The binder, a nanobody, covered a surface of a bacterial peptidyl-prolyl cis-trans isomerase made up of an aromatic pocket, an adjoining strand with both polar and hydrophobic side chains, and flanking glycine-containing loops. All structures, and all verdicts on whether a change helped, harmed or preserved binding, were computed rather than measured.

Target sequence: MAEITTESGLIYEDVTPGTGDEAKAGQRVSVHYTGWLTDGTKFDSSKDRNDPFAFPLGAGHVIKGWDEGVQGMKTGGVRKLTIPPHLGYGARGAGGVIPPNATLVFEVELLQVS

Starting binder: QVQLQESGGGLVQAGGSLRLSCAASGSIRSISVMGWYRQAPGKEREFVAAIFSAGNTNYRDSVKGRFTISRDNAKNTVYLQMNSLKPEDTAVYYCAARNLIYMGGFAYWGQGTQVTVSS

Here is the predicted structure of the unmutated complex.
Amino acid sequence: MAEITTESGLIYEDVTPGTGDEAKAGQRVSVHYTGWLTDGTKFDSSKDRNDPFAFPLGAGHVIKGWDEGVQGMKTGGVRKLTIPPHLGYGARGAGGVIPPNATLVFEVELLQVS
Amino acid sequence: QVQLQESGGGLVQAGGSLRLSCAASGSIRSISVMGWYRQAPGKEREFVAAIFSAGNTNYRDSVKGRFTISRDNAKNTVYLQMNSLKPEDTAVYYCAARNLIYMGGFAYWGQGTQVTVSS
Repeated sequence: MAEITTESGLIYEDVTPGTGDEAKAGQRVSVHYTGWLTDGTKFDSSKDRNDPFAFPLGAGHVIKGWDEGVQGMKTGGVRKLTIPPHLGYGARGAGGVIPPNATLVFEVELLQVS
Repeated sequence: QVQLQESGGGLVQAGGSLRLSCAASGSIRSISVMGWYRQAPGKEREFVAAIFSAGNTNYRDSVKGRFTISRDNAKNTVYLQMNSLKPEDTAVYYCAARNLIYMGGFAYWGQGTQVTVSS
């Protein structure tokens, strides 16, 4: 699948196209995800916790790259998100755990839209 | 809401070892990373070590090779094994927990435990 760069600078690629319901802003979505830094360091995974992550899409509850990048996924799909710093933690980072100006990489699997 | 309770601090001679513990309770499923920060008198709080939910670790350069962070998921407890302690390690050590996905991310802090290293 081809990589797409949006106007915001978000890069995404559908690793596996979904066939179910489409995720739209205003809906609640449930996902599995894994997150890495660009050096390949894995920093988080809902699969490692065996706990799907649910949130209201498009509501500003998650980092901007997620609110944009999960929209348009269909249930059963897996999307890779490459999130530039301004859509993540910016120049400030997250004290000792996410470095300043970090690009974040996620794989997100959409499990449910409701 | 996450509550963090540190323990294991104390007085130790230079070259000695201590093991700090941080027991987490409450809404811990959303926590992406737990770690340790320290604050010496008159100084700013500084990062020491972190362990991510994925198991990866990160350390302040000055403690690499001497300190080891680890986690016991069954007890929801994070440990900091501190070896080869130096007087400059003297500080109040704080446990912290963060969610890395939520916008604005909440950081939860413990009350702190004193570590004093005598020369």

Numbering is sequential along each chain, without an antibody scheme. Initially, I101 in the binder's CDR3 occupied the pocket formed by target Y33, F53, V62, W66 and F106. CDR2 lay along target T41 to D44, CDR1 reached target R49 and D51, and the framework met target G95 and G96. Each variant was built on, and compared with, the best design so far, termed the template.

## Variant 1: F52N/S53P

Once F52N/S53P was introduced, the predicted interaction weakened sharply. In CDR2, F52 had rested against target F43 and V97, while S53 hydrogen-bonded to target D44 and R49. The variant could not be placed reliably. Losing either the ring or the hydroxyl may have been responsible.

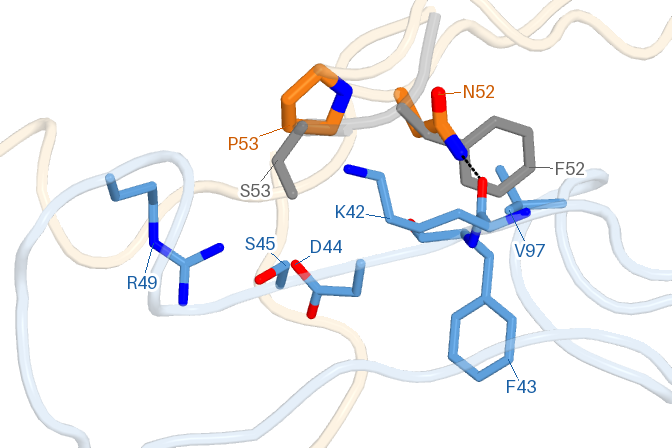
F52N/S53P, with old side chains in gray, new ones in orange, and target residues including F43, D44, R49 and V97 in blue. In every panel, a dashed line is a polar contact in that particular model; only those that persist from model to model count as bonds in the text.

## Variant 2: V33L/I101A

Incorporating V33L/I101A reduced predicted affinity. V33 in CDR1 had touched target V97, and binder I101 had filled the aromatic pocket. No dependable pose emerged. Alanine probably left the pocket underfilled, although its effect was not isolated.

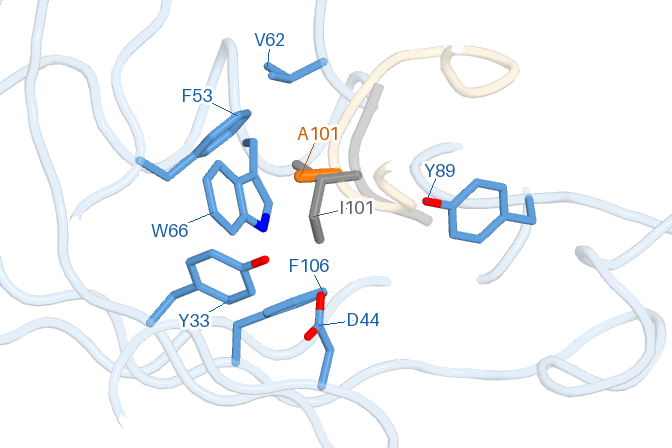
I101A with target Y33, F53, V62, W66 and F106.

## Variant 3: F52V/I101Y

When F52V/I101Y was modeled, the complex was strongly destabilized. Its geometry was uncertain, but valine offers target F43 and V97 less surface than phenylalanine, and tyrosine may be too large or polar for the pocket that held isoleucine.

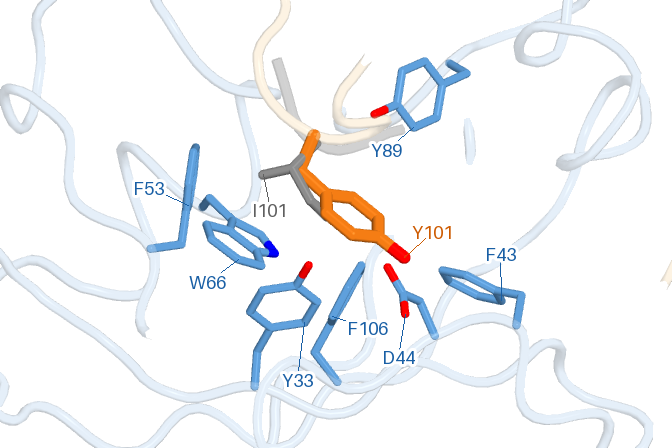
I101Y with target Y33, F53, W66 and F106.

## Variant 4: F52N/A54M

With F52N/A54M in place, the computed interaction weakened. The pair removed the ring facing target F43 and V97 and lengthened a small CDR2 side chain beside target K42. Without a trustworthy pose, neither substitution could be singled out.

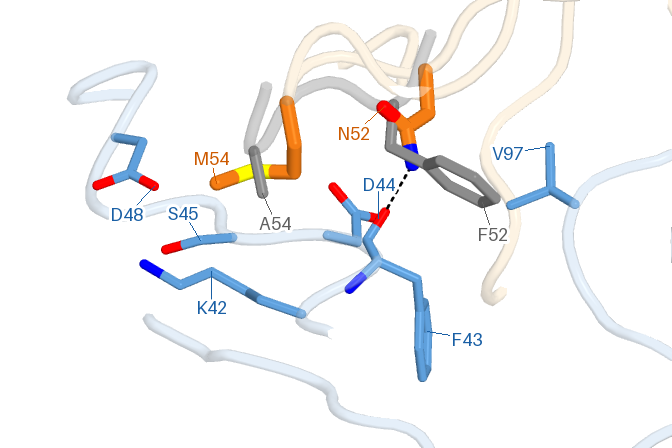
F52N/A54M with target K42, F43, D44 and V97.

## Variant 5: Y102P

Incorporating Y102P lowered predicted affinity. This CDR3 tyrosine had leaned on target F53, and the variant's contacts were unresolved. Proline removed the ring and may also have distorted the loop, whose neighboring residues made backbone hydrogen bonds to target H61 and I63.

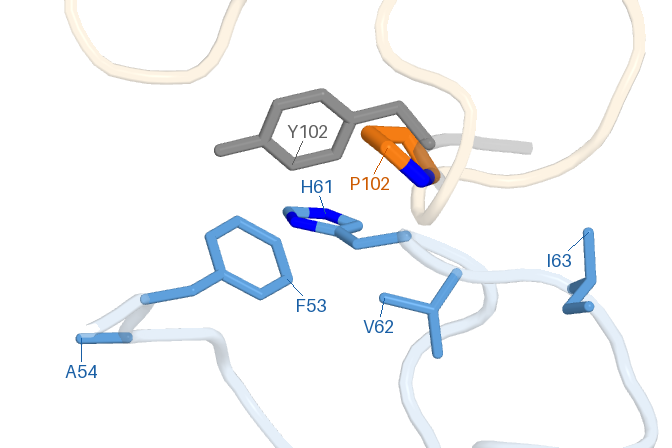
Y102P with target F53, H61, V62 and I63.

## Variant 6: I31L/A54K

Modeling I31L/A54K gave a much less stable complex. I31 in CDR1 had only grazed target R49, whereas binder A54 sat against target K42. No convincing arrangement was found, so crowding or repulsion between the two lysines remained conjecture.

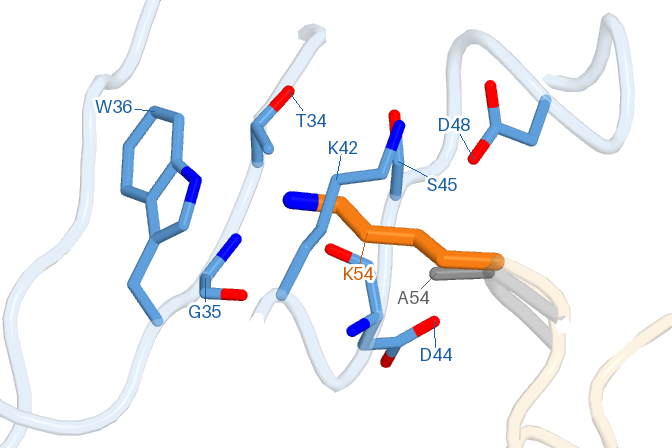
A54K, laid onto the template's pose, with target K42, D44, S45 and D48.

## Variant 7: S32H/Y102W

Once S32H/Y102W was introduced, the predicted interaction persisted essentially unaltered. Histidine in CDR1 kept the serine's hydrogen bond to target D44 and added one to target Y33. Tryptophan retained target F53 and also reached F55, H61 and V62. The extra contacts brought no evident benefit, and the starting design remained the template.

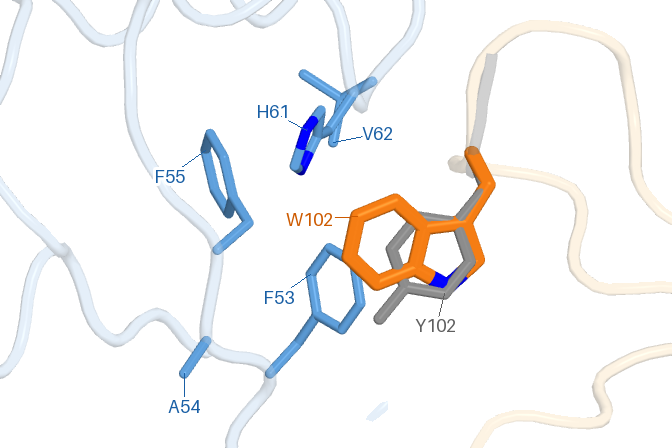
Y102W with target F53, F55, H61 and V62.

## Variant 8: A54Y

Incorporating A54Y reduced expected affinity. Alanine had fitted against target K42, but the tyrosine variant had no well-defined pose. The space beside this strand was probably too tight for a large ring.

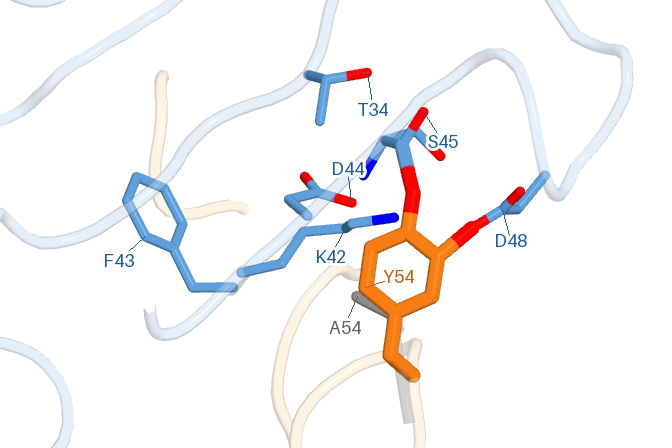
A54Y with target K42, F43, D44 and S45.

## Variant 9: N99D/L100E

When N99D/L100E was modeled, the complex was severely destabilized. In CDR3, N99 had brushed target Y89, while L100 nestled against target F43 and I98 and hydrogen-bonded to Y89 through its backbone. The new contacts could not be established, but placing two carboxylates near this hydrophobic patch plausibly carried a desolvation cost.

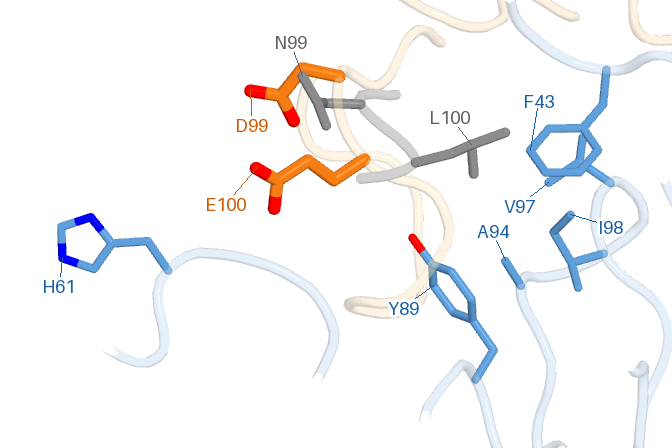
N99D/L100E, laid onto the template's pose, with target F43, Y89 and I98.

## Variant 10: N56L

Once N56L was introduced, the predicted interaction strengthened. This CDR2 asparagine had contacted target T41, and leucine reached both T41 and F43. A nonpolar side chain probably suited the threonine methyl and the aromatic ring better than an amide. The variant became the template.

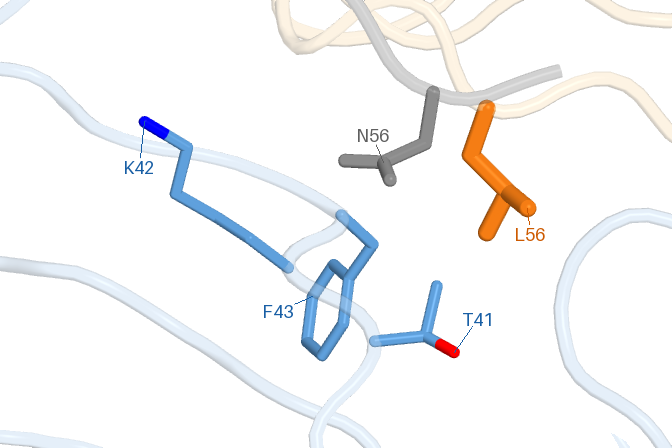
N56L with target T41, K42 and F43.

## Variant 11: A54V

Incorporating A54V boosted predicted affinity. Alanine now touched target K42 and F43, and valine extended this to D44, although binder L100 lost contact with target I98. A compact, branched side chain apparently filled a space that tyrosine had overrun. The substitution was carried forward.

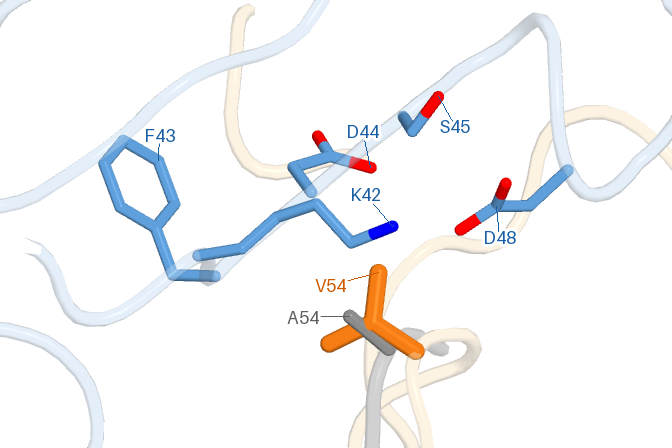
A54V with target K42, F43 and D44.

## Variant 12: R98I/M103R

When R98I/M103R was modeled, the complex was stabilized. Binder M103 had lain against target H61, V62 and I63. Arginine preserved the backbone hydrogen bond with target H61, ran along G60, V62 and K64, and added a hydrogen bond to the V62 backbone and a salt bridge with D67.

Binder position 98 exchanged marginal contacts with target Y89 and A94 for one with V97. Elsewhere, binder L100 regained target I98, binder S30 traded a hydrogen bond to target D51 for contact with target F53, and binder N99 ceased packing against that ring. The salt bridge was a plausible contributor, but the two CDR3 substitutions were not separated. Both were retained.

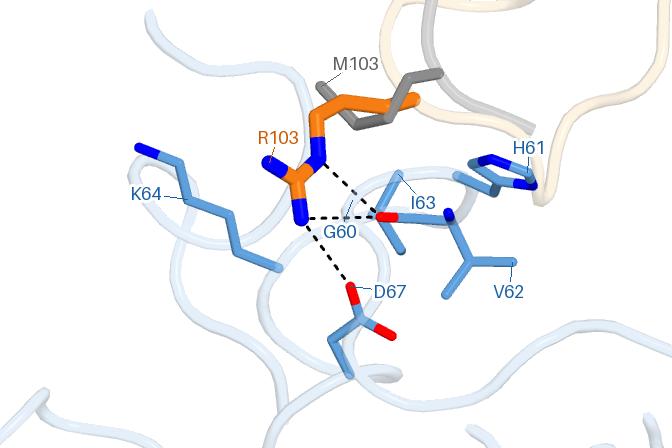
M103R with target G60, H61, V62, K64 and D67.

## Variant 13: T57I/N58L

After T57I/N58L was introduced, the computed interaction strengthened. CDR2 position 57 had no persistent target contact before or after. Leucine at 58 gave up a hydrogen bond to the target G96 backbone and only skimmed G96 and V97. Binder Y37 and V54 gained packing against target G95 and S45, respectively, so the benefit may have been indirect, as the substituted residues' own contacts did not explain it. Both joined the template.

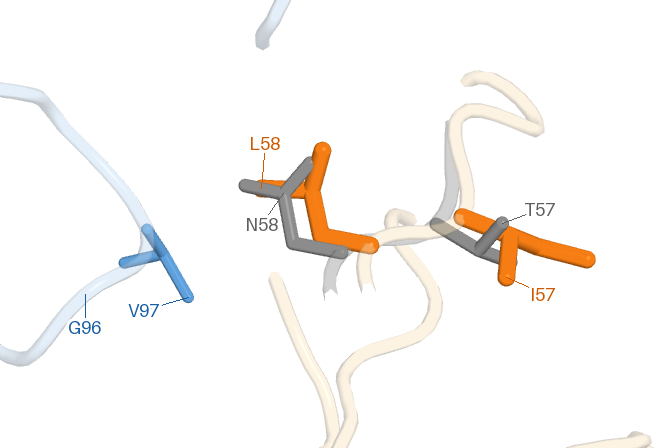
T57I/N58L with target G96 and V97.

## Variant 14: N99F

Incorporating N99F did not appreciably alter predicted affinity. Asparagine had lightly touched target F53, and phenylalanine found no lasting partner. Binder R29 and S30 gained hydrogen bonds to target N50 and D51, while binder R103 lost its bond to target V62 and its salt bridge with D67. These shifts may have offset each other, and the template was unchanged.

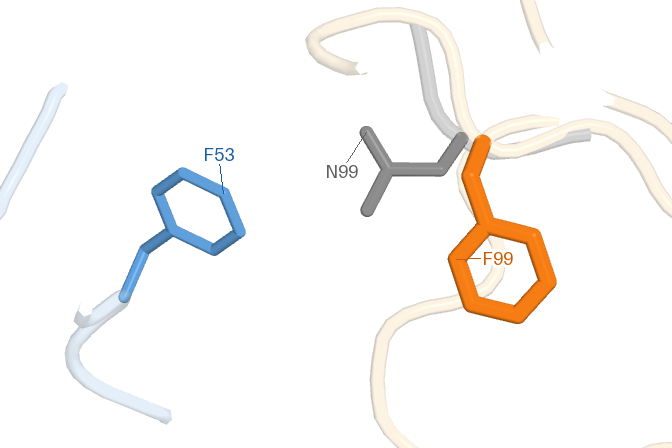
N99F with target F53.

## Variant 15: S32Y

When S32Y was modeled, the complex was destabilized. Serine had hydrogen-bonded to target D44, whereas tyrosine pressed against D44 and R49 and bonded to R49 instead. Binder R29 lost its backbone bond to target R49 and its packing against D51, although binder L56 gained contact with target F43. Since the earlier histidine variant kept the D44 bond and was tolerated, that bond may matter here.

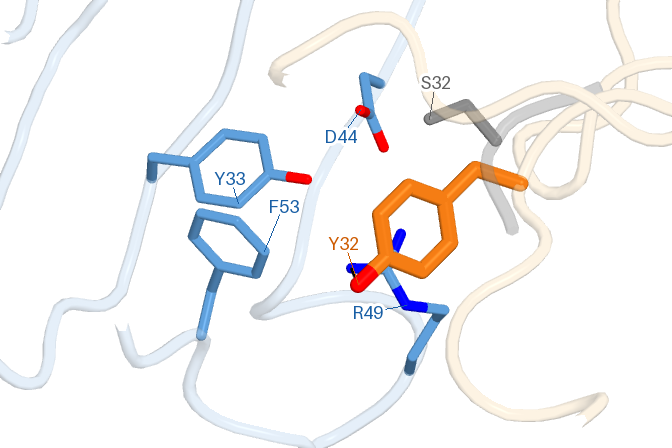
S32Y with target Y33, D44, R49 and F53.

## Variant 16: I28T/M34T

With I28T/M34T introduced, the predicted interaction stayed about the same. Neither CDR1 position engaged the target consistently before or after, which probably accounted for the indifference. The pair was not adopted.

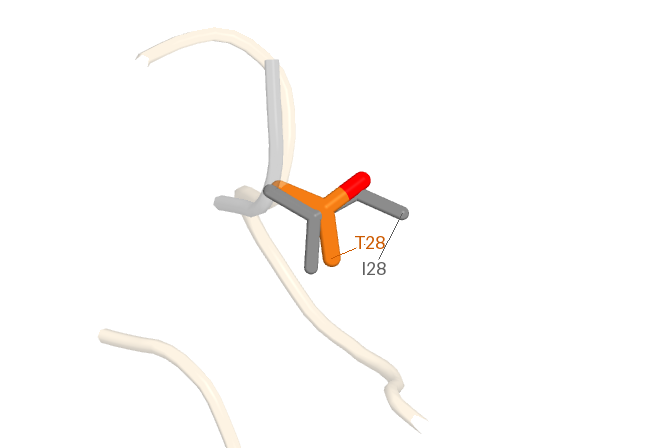
I28T, with no target residue close enough to be drawn.

## Variant 17: V54P/Y102R

Incorporating V54P/Y102R greatly reduced predicted affinity. Proline kept target K42, F43 and D44 but lost S45, and arginine replaced tyrosine's packing against target F53 with only glancing contacts. Binder S32 and S53 gained interactions with target D44, while S53 stopped packing against target R49. Loss of the aromatic contact or strain from proline could each have contributed.

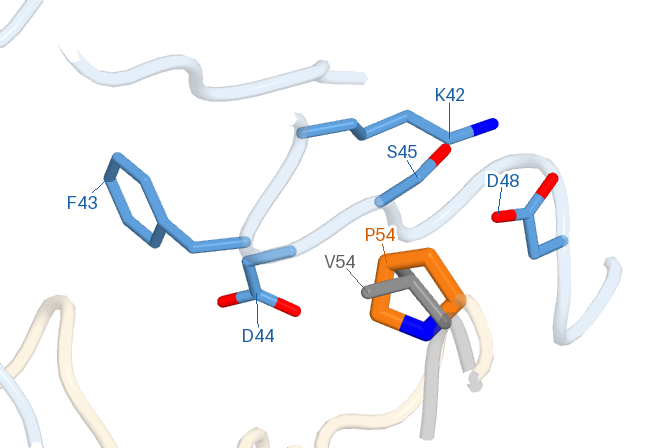
V54P with target K42, F43, D44 and S45.

## Final design and target preferences

The best design was variant 13, which carried A54V/N56L/T57I/N58L/R98I/M103R. It had a confidently modeled interface and was predicted to bind far better than the starting binder.

Final binder: QVQLQESGGGLVQAGGSLRLSCAASGSIRSISVMGWYRQAPGKEREFVAAIFSVGLILYRDSVKGRFTISRDNAKNTVYLQMNSLKPEDTAVYYCAAINLIYRGGFAYWGQGTQVTVSS

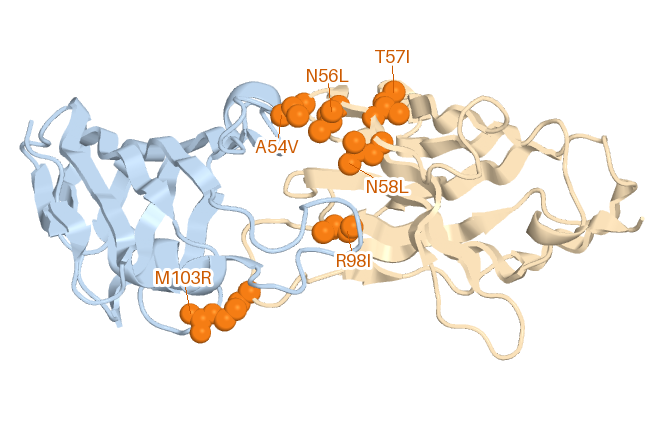
The final complex, with the target in pale blue, the binder in pale orange and side chains that differ from the start as orange spheres.

The predictions favored a hydrophobic CDR3 core, with binder I101 in the aromatic pocket, L100 against target F43 and I98, and an aromatic residue at 102 against target F53. Backbone hydrogen bonds to target H61, I63 and Y89 held this loop, and arginine at 103, favored together with isoleucine at 98, reached target D67.

In CDR2, they favored aromatic F52 over target F43 and V97, compact valine at 54, leucine at 56, and the aliphatic pair I57 and L58. Small polar side chains at binder 32 and 53 supplied hydrogen bonds to target D44 and R49, while binder R29 and Y37 secured target D51 and G95.

The predictions disfavored tyrosine at binder 32 or 54 and proline at 102. On the less direct evidence of paired substitutions, they also argued against replacing F52, shrinking or enlarging I101, acidic residues at 99 and 100, long side chains at 54, proline at 53 or 54, and arginine at 102.